The starting design is a nanobody (VHH) modelled against the histone acetyltransferase Rv0428c-like SH3 domain-containing protein from Nocardiaceae.

Target sequence, possibly one domain of the protein: MTSREPGPPVIGGRVVVRYRLPPGGSHPLTDVIGTLEQLEPTVVIRTADDRVVEIERADIVRLKALGPKPVRRSDGRVR

Starting binder sequence: QVQLVESGGGLVQPGRSLRLSCAASGYTIEYYLAAWYRQAPGKQRELVASITAVGNANYADSVKGRFTISRDNGKNTVYLQMNSLKPEDTAVYYCNVGEDEYWGQGTQVTVSS

The two are predicted to dock like this:
């Protein structure tokens, strides 16, 4: 059913990245979910709303592969 | 499937050193922030040290200059070298990766005067 760790992240796969915003004086953490487009020299994520987020590897808290996005029913239950 | 295993704790005299290890299995921690926390009886868990995926380390003021965090991504392992141990370092030490729900079981460090 669901796996806590579906394997290592791969280019083109869906991922969640938790990262610190530079510079680190304020230490806010944030998450981004999207398609992994690059791992080096920086991590690049393409979000569902077609934004591109570039993250320095030094700022990554975690980068975790996700399974495919579940197919929503036609009523698109959003909260 | 994901597991963190701490080792290296023990009972030592003040002024001595210990080296803690945290071996990860079930995933590769290469892109994860890793950290050591500790919790003494009756106290809240506190961050001791963290190390980014690229090796940049940060330390709590109470341990700066005495403790060194490091990582070996090839061995999927994080270390904490603890020098000049003091009785106030007595605690259960926990490894955490990615600031996630994945915690080690903890290893007891006791520094008795």
């Amino acid at each position: 059913m669901t796996s806590r760790e579906p394997g290592p992240p791969v280019i083109g796969g869906r991922v969640v990245v938790r990262y610190r915003l530079p510079p680190g004086g304020s230490h806010p953490l944030t998450d981004v979910i999207g398609t992994l487009e690059q791992l080096e020299p920086t991590v690049v994520i393409r979000t569902a709303d077609d934004r591109v987020v570039e993250i320095e590897r030094a700022d990554i808290v975690r980068l975790k592969a996700l399974g495919p996005k579940p197919v929503r029913r036609s009523d698109g239950r959003v909260r | 499937q994901v597991q963190l295993v701490e080792s290296g704790g023990g009972l030592v005299q003040p002024g001595r050193s210990l080296r803690l290890s945290c071996a990860a299995s079930g995933y590769t921690i290469e892109y994860y922030l890793a950290a050591w926390y500790r919790q003494a009886p009756g106290k809240q868990r506190e961050l001791v040290a963290s190390i980014t995926a690229v090796g940049n380390a940060n330390y709590a003021d109470s341990v700066k200059g005495r403790f060194t965090i490091s990582r070996d991504n090839g061995k999927n392992t994080v270390y904490l070298q603890m020098n000049s141990l003091k009785p106030e370092d007595t605690a259960v030490y926990y490894c955490n990766v990615g600031e996630d729900e994945y915690w080690g079981q903890g290893t007891q460090v006791t520094v008795s005067s």

Numbering is sequential along each chain, not by an antibody scheme. The binder's CDR1 lies along a target strand, with Tyr31, Tyr32 and Leu33 covering the target's Val61, Arg62 and Leu63, while its Tyr27 meets target Glu5. Val54 in CDR2 rests on the target's helical Arg57 and Ala58. In CDR3, Glu99 contacts target Val61, and Tyr102 hydrogen-bonds to target Lys64.

All structures and outcomes here come from computational prediction, without experimental confirmation. Each step mutates the template, meaning the best design so far, and is compared with it.

What does L33W do in CDR1?

Result: It comes out behind in the prediction. The binder's Leu33 rests against target Val61, and their backbones share a hydrogen bond. With tryptophan, the binder cannot be placed reliably. The bulky ring may keep the backbones from pairing, and the starting design remains the template.

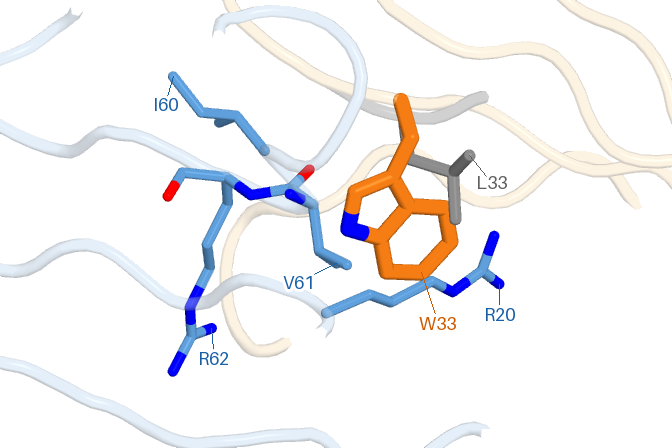
L33W is overlaid on the template's pose, with the old side chain gray, the new one orange, and target Arg20, Ile60, Val61 and Arg62 blue. In every panel, a dashed line is a polar contact in that particular model; the text follows the consensus of the predictions, so the two can differ.

How does Y31A, in the same loop, fare?

Result: The predicted effect is negative. The binder's Tyr31 spans target Leu39, Arg57 and Leu63, whereas the alanine variant has no dependable position on the target. A methyl group is probably too small to cover this partly hydrophobic patch.

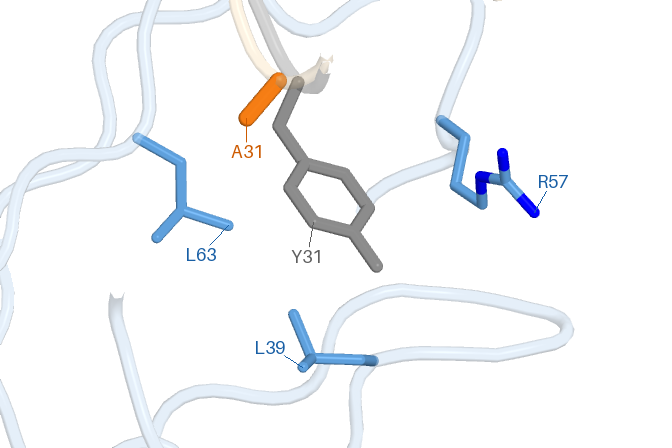
Y31A is overlaid on the template's pose beside target Leu39, Arg57 and Leu63.

What happens with L33Y?

Result: This mutation is predicted to diminish binding. Leucine's fit against target Val61 gives way to an uncertain binding arrangement. Like tryptophan, tyrosine may be the wrong shape for a site where the backbones run so close.

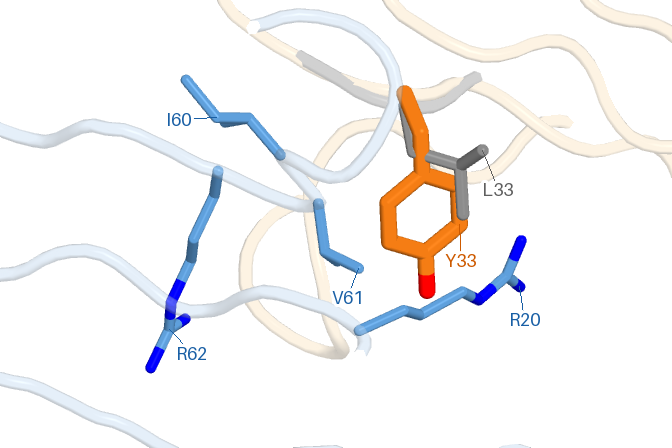
L33Y is overlaid on the template's pose near target Arg20, Ile60, Val61 and Arg62.

What is the effect of Y32F in CDR1?

Result: The variant comes out behind the template in the prediction. The binder's Tyr32 lies against target Arg62 and Leu63 and hydrogen-bonds to the Leu63 backbone. Phenylalanine lacks only the hydroxyl, yet yields no trustworthy complex, suggesting that this group matters in the starting design.

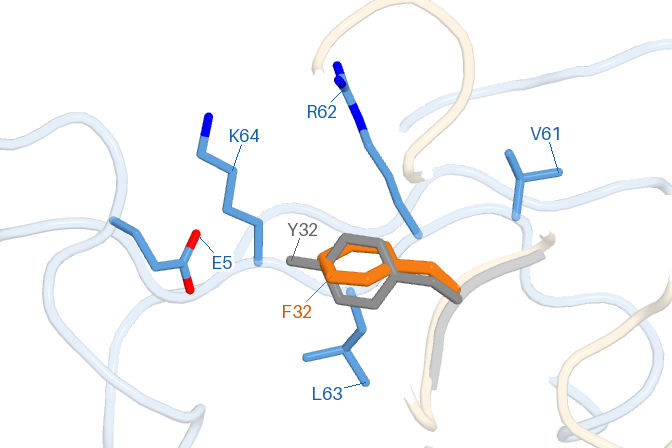
Y32F is overlaid on the template's pose with target Glu5, Val61, Arg62, Leu63 and Lys64.

How does L33G compare with the template?

Result: Its predicted effect is negative. Glycine could still make the backbone hydrogen bond to target Val61, but it removes leucine's side-chain contact and adds flexibility. The binder's placement becomes unclear. Together with the aromatic variants, this suggests that position 33 suits a medium-sized aliphatic residue.

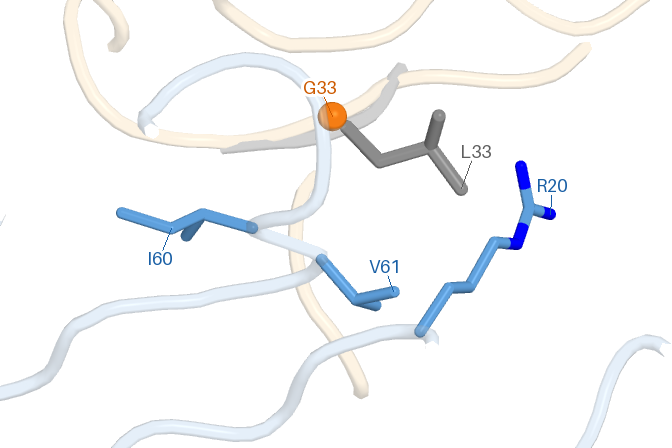
L33G is overlaid on the template's pose beside target Arg20, Ile60 and Val61.

What follows from Y32I?

Result: Binding is predicted to diminish. Tyrosine's contacts with target Arg62 and Leu63 give way to an unsettled model. Isoleucine, like phenylalanine, has no hydroxyl, so hydrophobicity alone seems insufficient here.

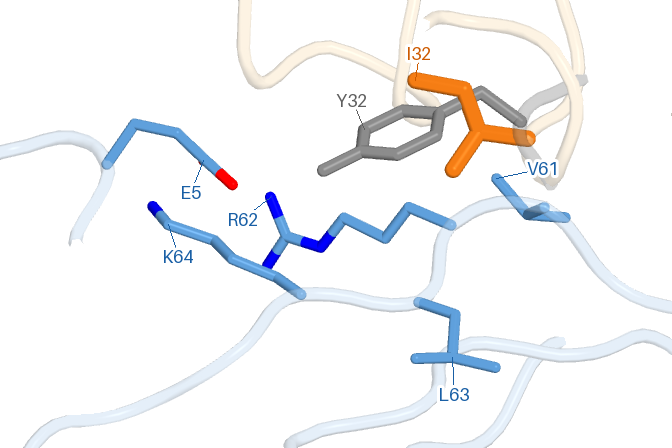
Y32I is overlaid on the template's pose with target Glu5, Val61, Arg62, Leu63 and Lys64.

What does Y102R do in CDR3?

Result: It falls behind in the prediction. The binder's Tyr102 hydrogen-bonds to target Lys64, while the arginine variant finds no reliable placement. Arginine is a poor hydrogen-bond partner for lysine, and their positive charges may repel.

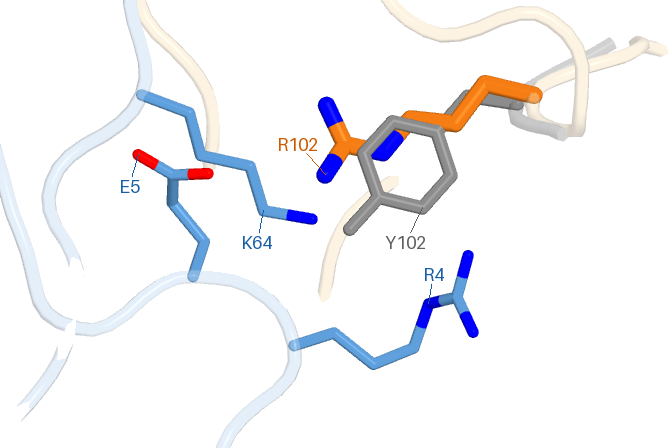
Y102R is overlaid on the template's pose near target Arg4, Glu5 and Lys64.

How does Y27V in CDR1 turn out?

Result: The predicted effect is negative. The binder's Tyr27 leans on target Glu5, which the shorter valine may be unable to reach. The new complex is too uncertain to confirm that.

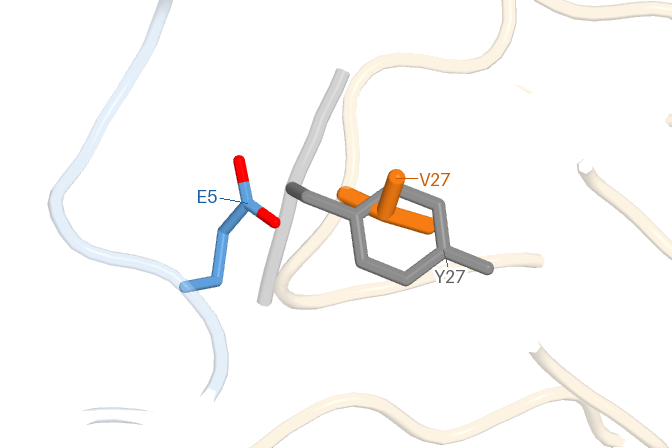
Y27V is overlaid on the template's pose beside target Glu5.

What happens with G98D in CDR3?

Result: This step is predicted to diminish binding. The binder's Gly98 only grazes target Val61 and Arg62. Aspartate could in principle pair with that arginine, but no convincing arrangement emerges. There may be too little room for a side chain, or the loop may need glycine's backbone freedom.

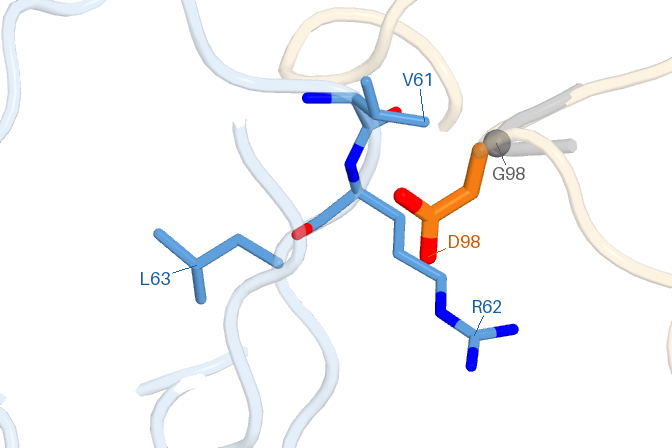
G98D is overlaid on the template's pose with target Val61, Arg62 and Leu63.

How does T52R fare in CDR2?

Result: It comes out behind in the prediction. The binder's Thr52 lightly brushes target Ala58, and with arginine the binding position is unresolved. A long, positive side chain may be hard to accommodate on this arginine-rich surface. The template is still the starting design.

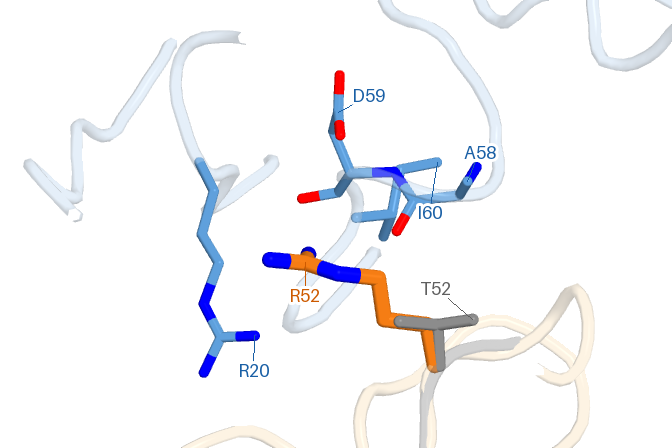
T52R is overlaid on the template's pose near target Arg20, Ala58, Asp59 and Ile60.

What does the neighbouring mutation A53L do?

Result: It is predicted to boost binding greatly. The binder's Ala53 hardly reaches target Arg57, whereas leucine settles against target Ile60. The binder's Tyr31 also gains a backbone-to-backbone hydrogen bond with target Leu63. The added hydrophobic contact plausibly helps seat CDR1 along the strand. A53L is carried forward in the new template.

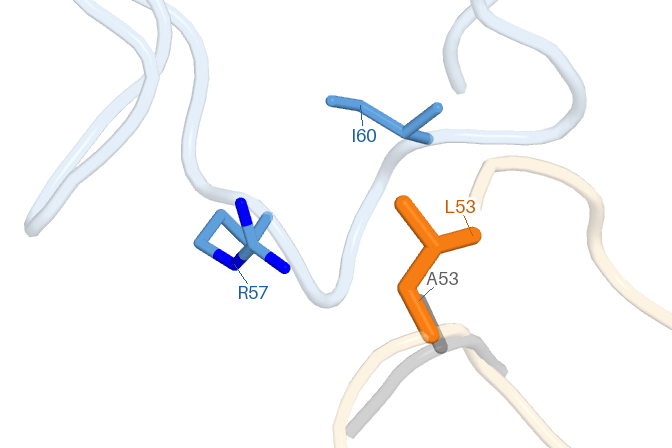
A53L is shown with target Arg57 and Ile60.

What is the effect of V54W, also in CDR2?

Result: The variant comes out far behind the new template in the prediction. The binder's Val54 contacts target Arg57 and Ala58, while tryptophan contacts Arg57 and Ile60. The binder shifts, bringing its Leu53 against target Leu63. The large ring seems to force a less favorable seating despite the new contacts, so valine stays.

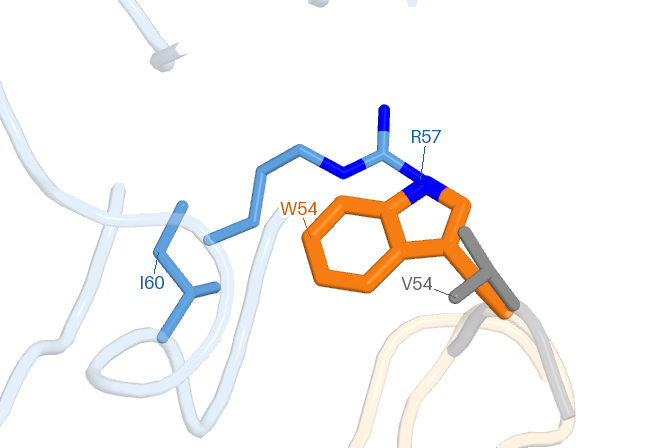
V54W is shown with target Arg57 and Ile60, the old binder overlaid on the new pose.

How does E99F in CDR3 turn out?

Result: The predicted effect is strongly negative. The binder's Glu99 sits against target Val61, while phenylalanine meets target Leu29 instead. That exchange alone does not explain so large a change, though losing a negative charge near the target's arginines may contribute.

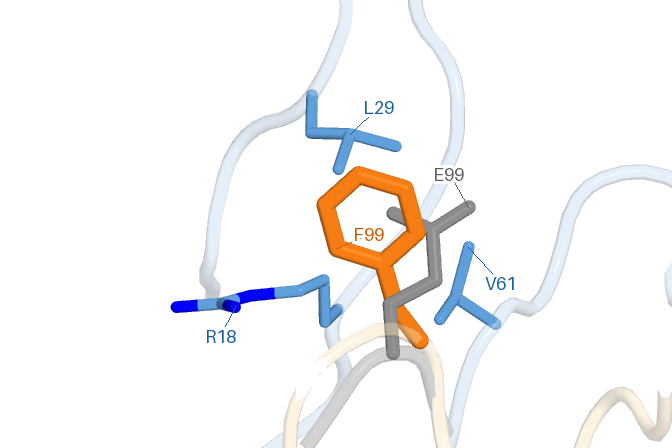
E99F is shown with target Arg18, Leu29 and Val61.

What follows from Y31S in CDR1?

Result: Binding is predicted to diminish sharply. In this template, the binder's Tyr31 covers target Pro9, Leu39 and Leu63 and pairs with the Leu63 backbone. Serine leaves the binder without a credible placement. As with alanine, a small side chain apparently cannot replace the ring on this patch.

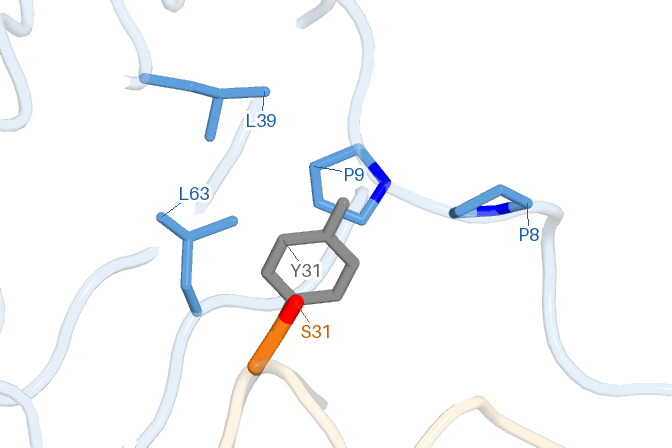
Y31S is overlaid on the template's pose with target Pro8, Pro9, Leu39 and Leu63.

How does Y27R compare with the template?

Result: It comes out behind in the prediction. The binder's Tyr27 now only skims target Glu5, whereas arginine lies against it and forms a salt bridge. The binder's Tyr32 also gains contact with target Lys64, while target Arg62 gains a hydrogen bond to the binder's Gly98 backbone and contact with its Glu101. However, the new arginine sits close to the positive Lys64, and repulsion may outweigh these gains.

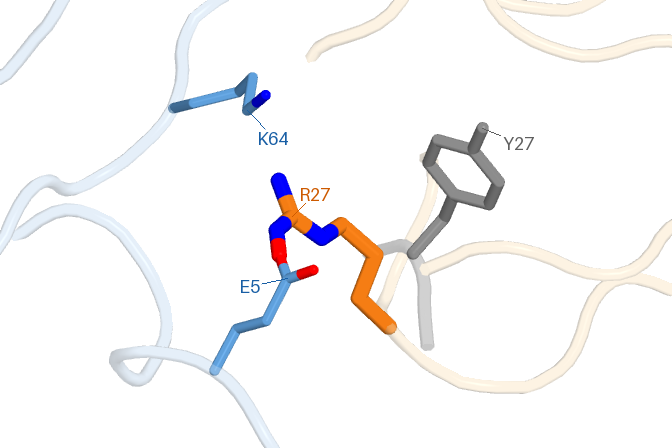
Y27R is shown with target Glu5 and Lys64.

What happens with T52N in CDR2?

Result: The predicted effect is positive. The template's Thr52 rests against target Ala58. Asparagine keeps that contact and adds a hydrogen bond to the Ala58 backbone. Its compact, neutral amide probably suits this spot better than the arginine tried on the starting design. T52N joins the template.

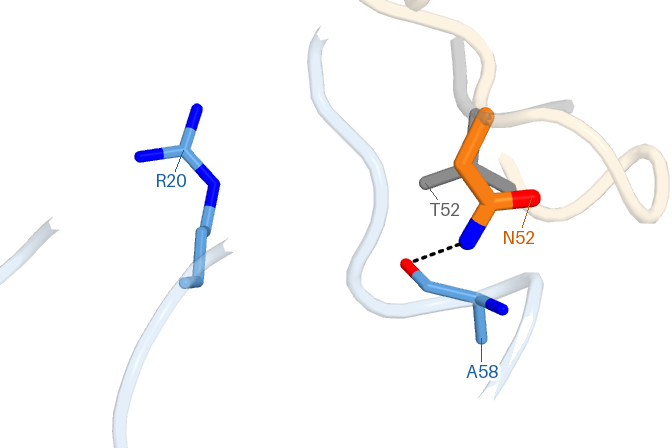
T52N is shown with target Arg20 and Ala58.

The best design overall carries A53L and T52N and comes out far ahead of the start in the prediction, with a confidently modelled interface.

Final binder sequence: QVQLVESGGGLVQPGRSLRLSCAASGYTIEYYLAAWYRQAPGKQRELVASINLVGNANYADSVKGRFTISRDNGKNTVYLQMNSLKPEDTAVYYCNVGEDEYWGQGTQVTVSS

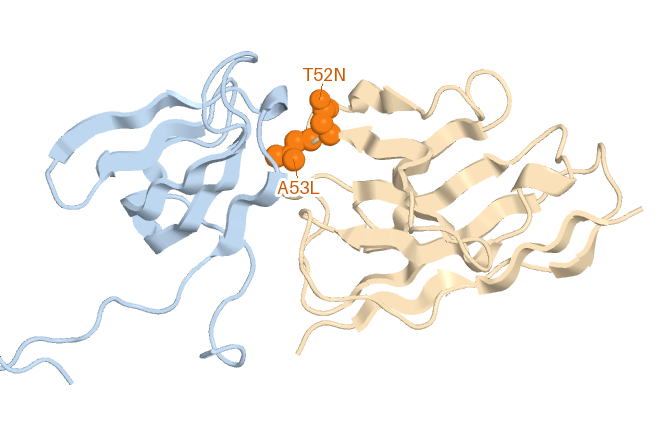
The whole final complex is shown with the target pale blue, the binder pale orange, and the side chains changed by T52N and A53L as orange spheres.

What does this target want from a binder?

The predictions favor a CDR1 that pairs backbone to backbone with the target strand, through binder Tyr31 to target Leu63 and binder Leu33 to target Val61. They favor an aromatic ring at 31 to cover target Pro9, Leu39 and Leu63, tyrosine at 32 against target Arg62, and a medium-sized aliphatic side chain at 33. The binder's Thr28 adds contact with target Pro8.

In CDR2, they favor a compact hydrogen-bonding residue at 52 for the target's Ala58 backbone, a leucine-sized hydrophobic residue at 53 against target Arg57 and Ile60, and a modest one such as valine at 54. In the final model, CDR3 supplies complementary charge through salt bridges from Glu99 to target Arg20 and from Asp100 to target Arg62, although no step tests position 100.

The predictions argue against shrinking binder position 31, removing the hydroxyl at 32, placing glycine at 33, or putting aromatic rings at 33, 54 or 99. They also disfavor valine at 27, aspartate at 98, and arginine at 27, 52 or 102, where added positive charge faces an already basic surface.